# Redesigning a Nanobody Against a YkgJ Family Cysteine Cluster Protein

The target is a YkgJ family cysteine cluster protein from *Armatimonas* sp.

Target sequence: MAEPLRIIGETTEPQQSWTRFLERRSALEAEMLLEVCNGCDHCGTRCMAGFGVTQPEWEAVQAFLAEQPVTELERIEAQEKEVAWPGADEFDARVRYCRFRDMEKNRCSIYPVRPTICRLFGHTQWLPCPIEAVSSYPDSAATLWNAYRTEKRKPWEEWQEEENNGYMSNA

Starting binder, a nanobody (numbered sequentially along the chain shown, not by an antibody scheme): EVQLVESGGGLVQAGGSLRLFCAASGFNFIISIMAWLRQAPGKRREWVALIYMFGDTDYADSVKDRFTISRDNAKNTVSLQMNSLKPEDTAIYFCARLDLEEDPLWGQGTQVTVSS

Every structure and binding effect described here was computed from structure-based predictions; none was measured.

1. The N28K, L100N variant showed far better predicted binding than the starting design. Residue 28 sits in CDR1, the first variable loop, where N28 had made only slight contact with the target's P128. K28 packed against P130 and E132 and formed a salt bridge with E132. In CDR3, L100 had packed on M48, P86 and Y97; N100 instead packed on T45 and W85, its side chain hydrogen-bonding to the backbone of T45. The new charge pairing with E132 probably helped, though the two substitutions were not separated. Both were carried forward.

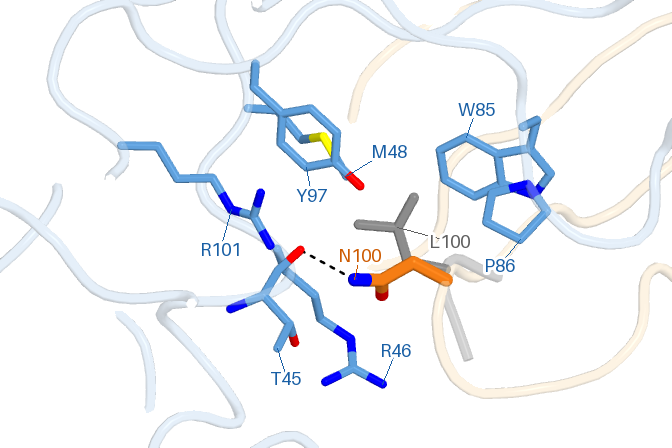
Close-up of L100N, with the old side chain in gray, the new one in orange and target residues including T45, M48, W85 and Y97 in blue. Throughout, dashed lines are the polar contacts of just the one model drawn; the description keeps to bonds found in a majority of the models.

2. The predicted effect of L98W and N100A on binding was positive relative to the working design. Both positions are in CDR3. L98 had packed on the target's W85 alone, while W98 reached M48, W85, P86 and V95. At position 100, alanine gave up asparagine's hydrogen bond to the T45 backbone but still packed on T45 and R46. The broad aromatic surface of tryptophan plausibly suits this largely hydrophobic patch, and may have outweighed the lost hydrogen bond. Both substitutions joined the working design.

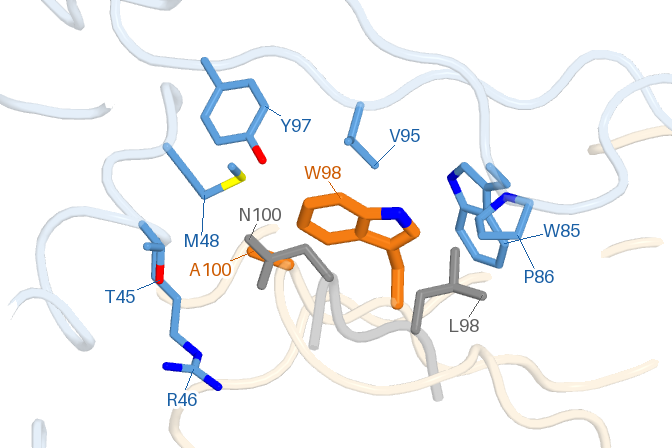
Close-up of N100A and L98W, with target residues including T45, R46, M48, W85, P86 and V95.

3. With D99A and P104M, binding was predicted to weaken greatly against the working design. Both residues lie in CDR3. D99 had formed a salt bridge with the target's R46, and A99 made no steady contact at all. M104 exchanged proline's packing on P86 for contacts with W85, A88 and F91. Nearby, the binder's E101 also lost its hydrogen bond to H42. The missing negative charge opposite R46 is the likeliest reason, since M104 gained neighbors. Neither substitution was kept.

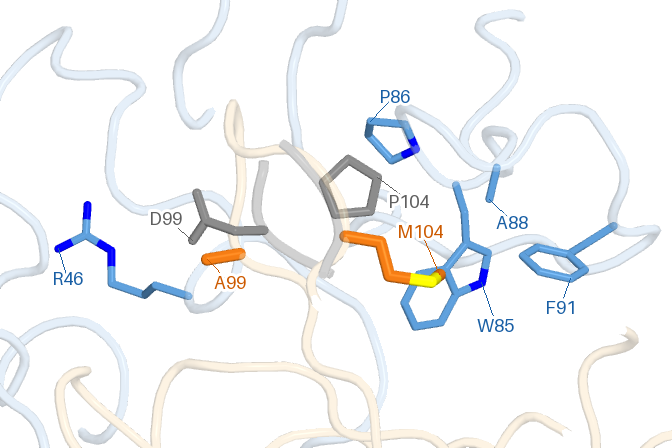
Close-up of P104M and D99A, with target residues including R46, W85, P86, A88 and F91.

4. Following I30L and D58N, the target was predicted to be bound worse than by the working design. In CDR1, I30 had packed on the target's W126; L30 kept that contact and added P128. In CDR2, D58 had no steady target contact in the working design, and N58 had none either. The binder's R44 even gained packing on E90. These contacts do not explain the loss. The working design stayed as it was.

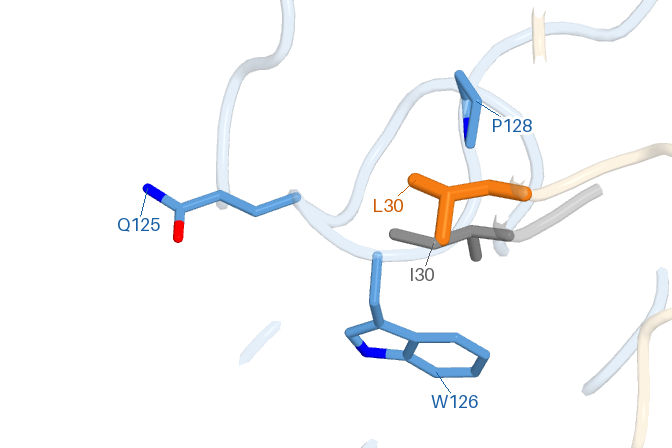
Close-up of I30L, with target residues Q125, W126 and P128.

5. The I31P, D99S variant showed far poorer predicted binding than the working design. In CDR1, I31 had nestled among the target's F121, L127, P128 and P130; P31 kept only L127 and P128. In CDR3, S99 made no steady contact, so the salt bridge from D99 to R46 disappeared again. Serine is polar but uncharged, so it could not replace that ionic pairing, a plausible part of the loss alongside the reduced packing in CDR1. Both substitutions were dropped.

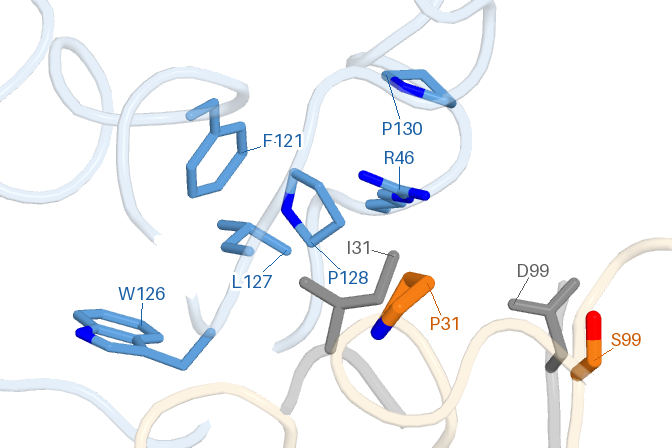
Close-up of I31P and D99S, with target residues including R46, F121, L127, P128 and P130.

6. The predicted effect of W98V and E101L on binding was negative relative to the working design. Both are in CDR3. W98 had covered the target's M48, W85, P86 and V95, whereas the smaller V98 touched only W85. E101 had paired with R46 and hydrogen-bonded to H42 and T45, despite lying near the like-charged D41. L101 still packed on H42, T45 and R46 but lost all the polar contacts. Reduced hydrophobic cover and lost polar pairing could each have contributed. Neither change was carried forward.

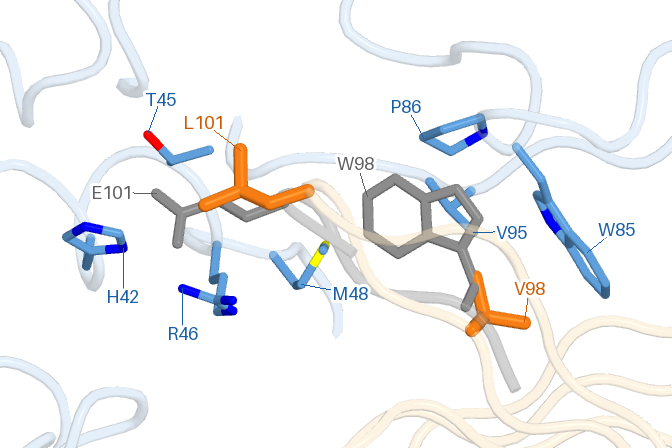
Close-up of E101L and W98V, with target residues including H42, R46, M48, W85 and V95.

7. With Y52E and R97V, binding was predicted to weaken greatly against the working design. In CDR2, Y52 had packed on the target's R96 and hydrogen-bonded to its backbone. E52 made only faint contact with A49, V95 and R96, even though its charge is opposite to that of R96. In CDR3, R97 had brushed W85, and V97 made no steady contact. The loss of tyrosine's contacts is the more visible change, so it is the likelier cause. The working design was retained.

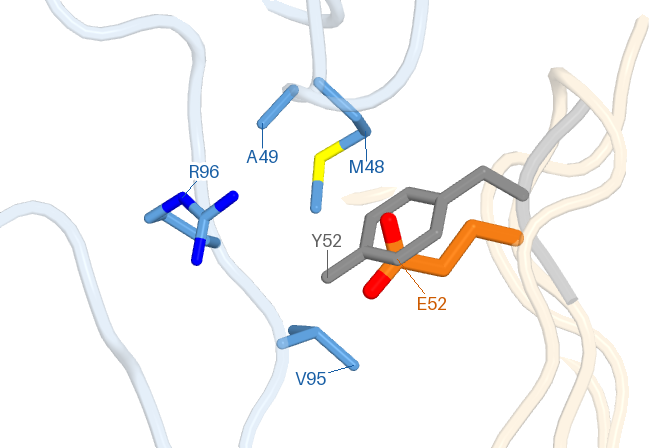
Close-up of Y52E, with target residues M48, A49, V95 and R96.

8. Following I30L and L50F, the target was predicted to be bound worse than by the working design. L30, in CDR1, kept isoleucine's packing on the target's W126. In CDR2, L50 had made only a glancing contact with R94, while F50 packed on W85, A93 and V95. The larger aromatic ring therefore gained contacts without any predicted benefit, and the contact changes do not account for the result. Both substitutions were set aside.

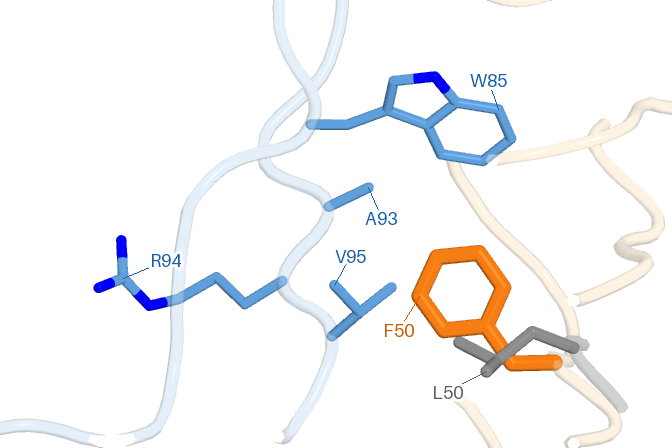
Close-up of L50F, with target residues W85, A93, R94 and V95.

9. The Y52W, R97Y variant showed far poorer predicted binding than the working design. Y52, in CDR2, had both packed on the target's R96 and hydrogen-bonded to its backbone; R97, in CDR3, had made slight contact with W85. The modeling could not place either new side chain, W52 or Y97, with confidence. The contacts therefore cannot say why binding suffered, only that another aromatic residue at position 52 came with a large loss. The working design was unchanged.

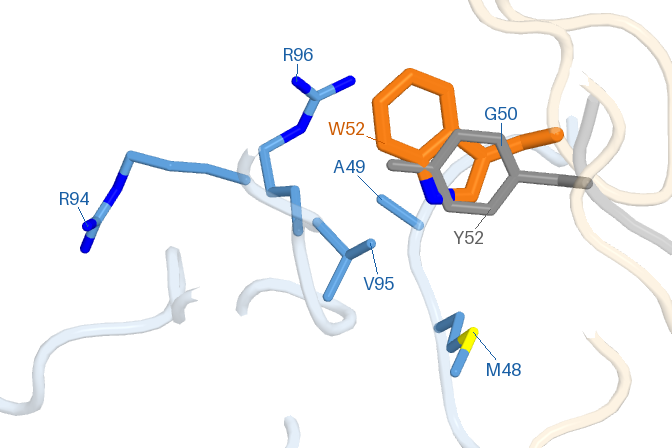
Close-up of Y52W, with target residues including M48, G50, V95 and R96.

10. The predicted effect of K28R and A96Y on binding was neutral, leaving the variant about level with the working design. In CDR1, R28 preserved lysine's salt bridge with the target's E132, packed on P128 and P130, and added a side-chain hydrogen bond to the backbone of C129. In CDR3, Y96 packed on W85, just as A96 had. Keeping the positive charge opposite E132 probably helped the variant hold level. Neither substitution was adopted.

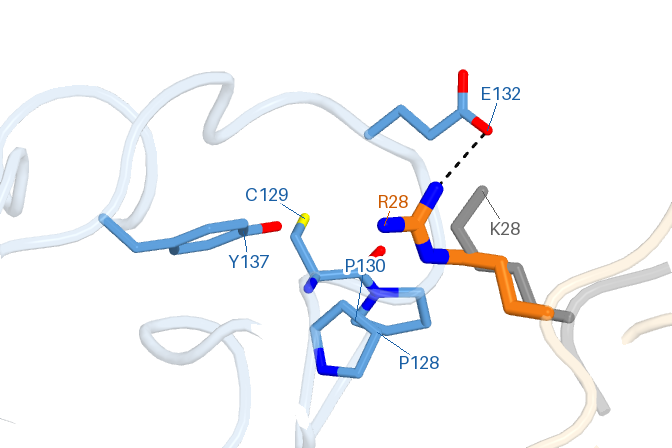
Close-up of K28R, with target residues including P128, C129, P130 and E132.

11. With K28N and W98F, binding was predicted to weaken against the working design. In CDR1, N28 lost lysine's salt bridge with the target's E132 and its packing there, gaining a side-chain hydrogen bond to the backbone of C129. In CDR3, F98 packed on the same four residues as W98: M48, W85, P86 and V95. The lost charge pairing is the clearer explanation, although phenylalanine's smaller ring system may also have mattered. Both K28 and W98 stayed.

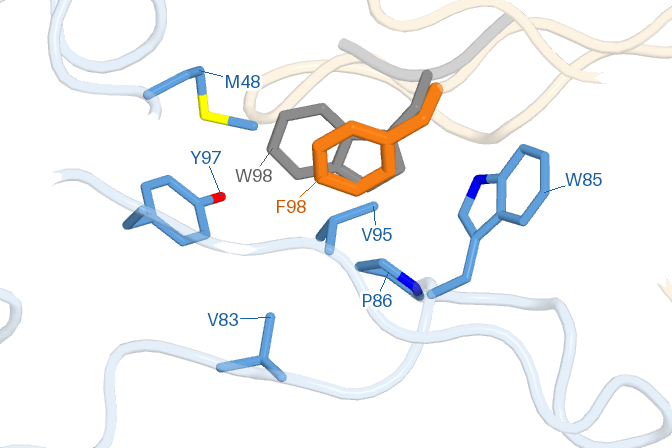
Close-up of W98F, with target residues including M48, W85, P86 and V95.

12. Following Y52R and D56N, the target was predicted to be bound far worse than by the working design. Both positions are in CDR2. R52 lost tyrosine's contacts with the target's R96, gaining a side-chain hydrogen bond to the backbone of A49. D56 had formed a salt bridge with R96; N56 instead hydrogen-bonded to the backbones of A49 and G50. The new hydrogen bonds evidently did not compensate in the model, perhaps because a positive residue at 52 suits the area around R96 poorly. Neither change was kept.

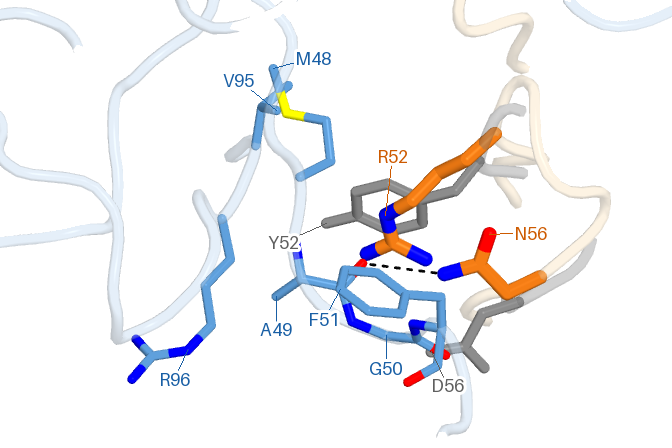
Close-up of D56N and Y52R, with target residues including A49, G50, F51 and R96.

13. The D56Y, E101K variant showed essentially unchanged predicted binding relative to the working design. In CDR2, Y56 gave up the salt bridge with the target's R96 but packed on G50, F51 and P155. In CDR3, K101 lost glutamate's pairing with R46 and formed a salt bridge with D41, still packing on H42 and T45. New contacts may have offset the old ones at both positions. With no predicted gain, the working design remained in place.

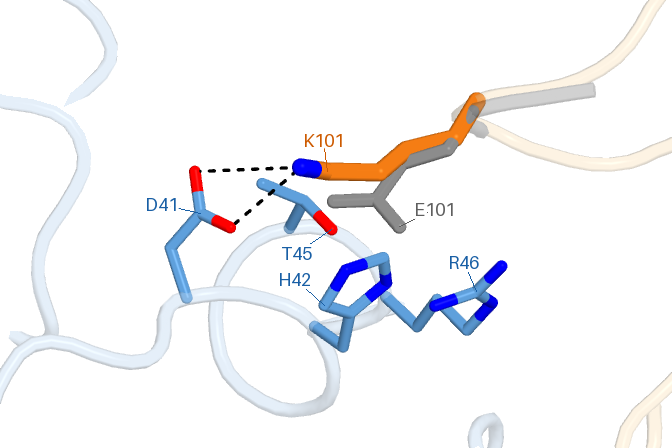
Close-up of E101K, with target residues D41, H42, T45 and R46.

14. The predicted effect of F54L and D99R on binding was strongly negative relative to the working design. In CDR2, F54 had packed on the target's F51, I117 and L127; L54 kept the first two but lost L127. In CDR3, R99 replaced a salt bridge with R46 by a clash of like charges, though it found a new salt bridge with E132. Repulsion at R46 probably contributed, but the smaller side chain at 54 may have too. Both substitutions were rejected.

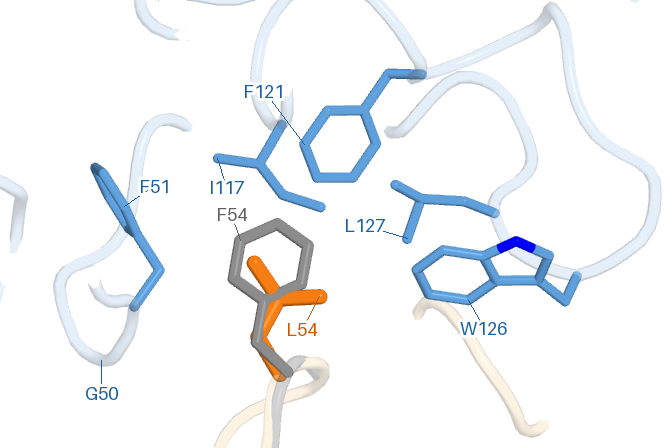
Close-up of F54L, with target residues including F51, I117, F121 and L127.

15. With I30R and F54R, binding was predicted to weaken greatly against the working design. In CDR1, R30 traded packing on the target's W126 for packing on P128 and a side-chain hydrogen bond to the backbone of Q125. In CDR2, R54 still packed on F51, I117 and L127, added F121, and hydrogen-bonded to the backbone of M48. More contacts did not mean better predicted binding; placing a charged side chain among these hydrophobic residues may carry a cost. F54 and I30 were retained.

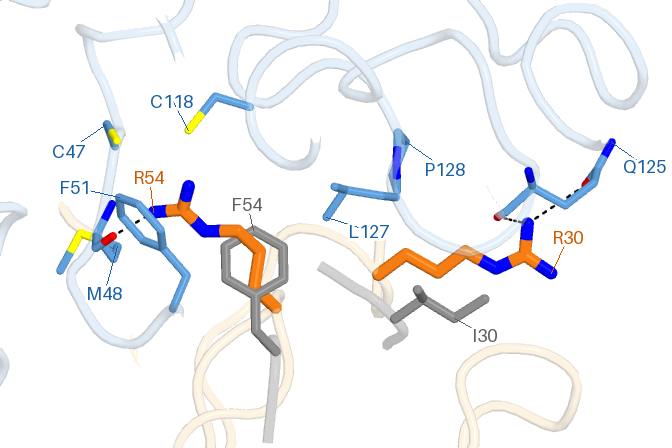
Close-up of F54R and I30R, with target residues including M48, F51, Q125, L127 and P128.

16. Following I30G and D56G, the target was predicted to be bound better than by the working design. In CDR1, G30 kept only faint contact with the target's W126 and L127. In CDR2, G56 lost aspartate's salt bridge with R96 but formed a backbone-to-backbone hydrogen bond with G50. Y52 gained packing on M48 and A49, and M53 on M48. Removing two side chains may have let neighboring residues settle better, though the contacts do not prove it. Both glycines were carried forward.

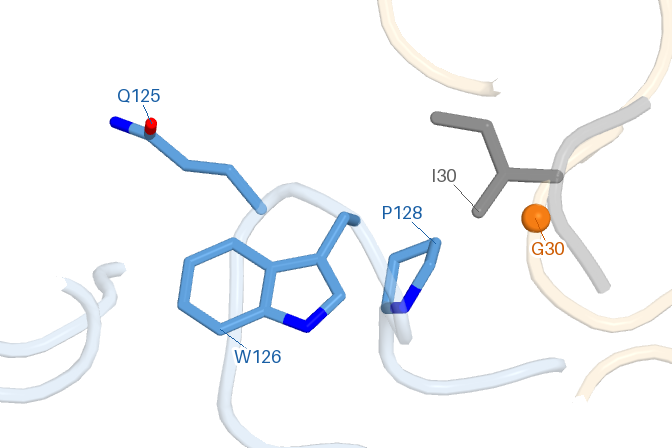
Close-up of I30G, with target residues Q125, W126 and P128.

17. The W98L, A100L variant showed poorer predicted binding than the working design. Both positions are in CDR3. L98 packed on the target's W85 and F91 but lost M48, P86 and V95. L100 packed on T45, R46 and W85, more firmly than A100 had. The salt bridge between the binder's D99 and R46 also vanished. Losing tryptophan's broad cover and that ionic contact plausibly outweighed the gains at 100. Neither leucine was kept.

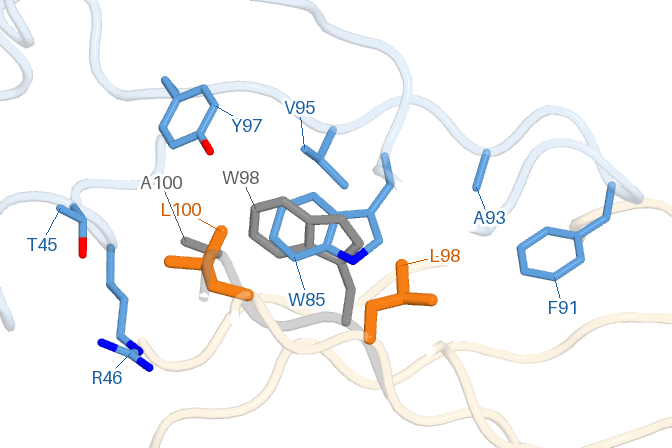
Close-up of W98L and A100L, with target residues including T45, R46, W85, F91 and V95.

The best design overall was therefore the one carrying N28K, I30G, D56G, L98W and L100A, with predicted binding far better than that of the starting nanobody.

Final binder sequence: EVQLVESGGGLVQAGGSLRLFCAASGFKFGISIMAWLRQAPGKRREWVALIYMFGGTDYADSVKDRFTISRDNAKNTVSLQMNSLKPEDTAIYFCARWDAEEDPLWGQGTQVTVSS

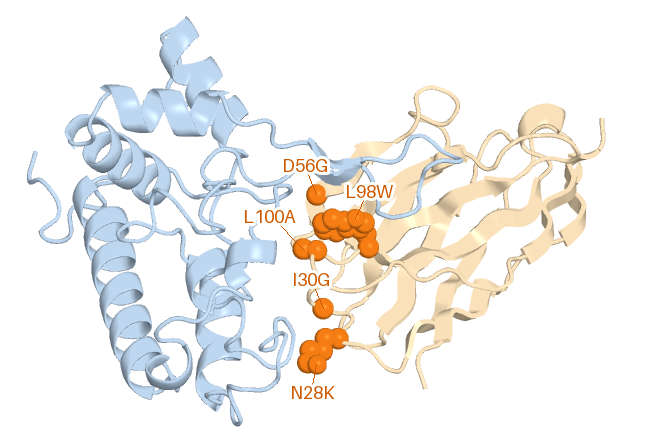
The whole final complex, with the target in pale blue, the binder in pale orange and the side chains that differ from the start shown as orange spheres.

What does this target want from a binder? The predictions favor a negative charge at position 99, facing the target's R46: alanine, serine and arginine there all accompanied large losses. They favor tyrosine at 52, beside R96, where glutamate, tryptophan and arginine fared no better. They also favor a positive residue at 28 to pair with E132, and tryptophan at 98 to cover M48, W85, P86 and V95; valine, phenylalanine and leucine all came with weaker predicted binding. Because every variant paired two substitutions, these lessons rest on recurring patterns rather than isolated effects.

Position 54 appears to want a large, uncharged aromatic side chain against F51, I117 and L127, and I31 seems worth keeping beside its hydrophobic neighbors. Alanine is enough at 100. Position 101 tolerated a switch from negative to positive charge, but leucine there accompanied a loss. At 30 and 56, glycine came with a gain, so filling every gap is not the goal, and the salt bridge from 56 to R96 looks dispensable.

The predictions advise against removing the charges at 28 and 99, placing arginine in the hydrophobic pocket around 54, or judging a substitution by how many neighbors it touches.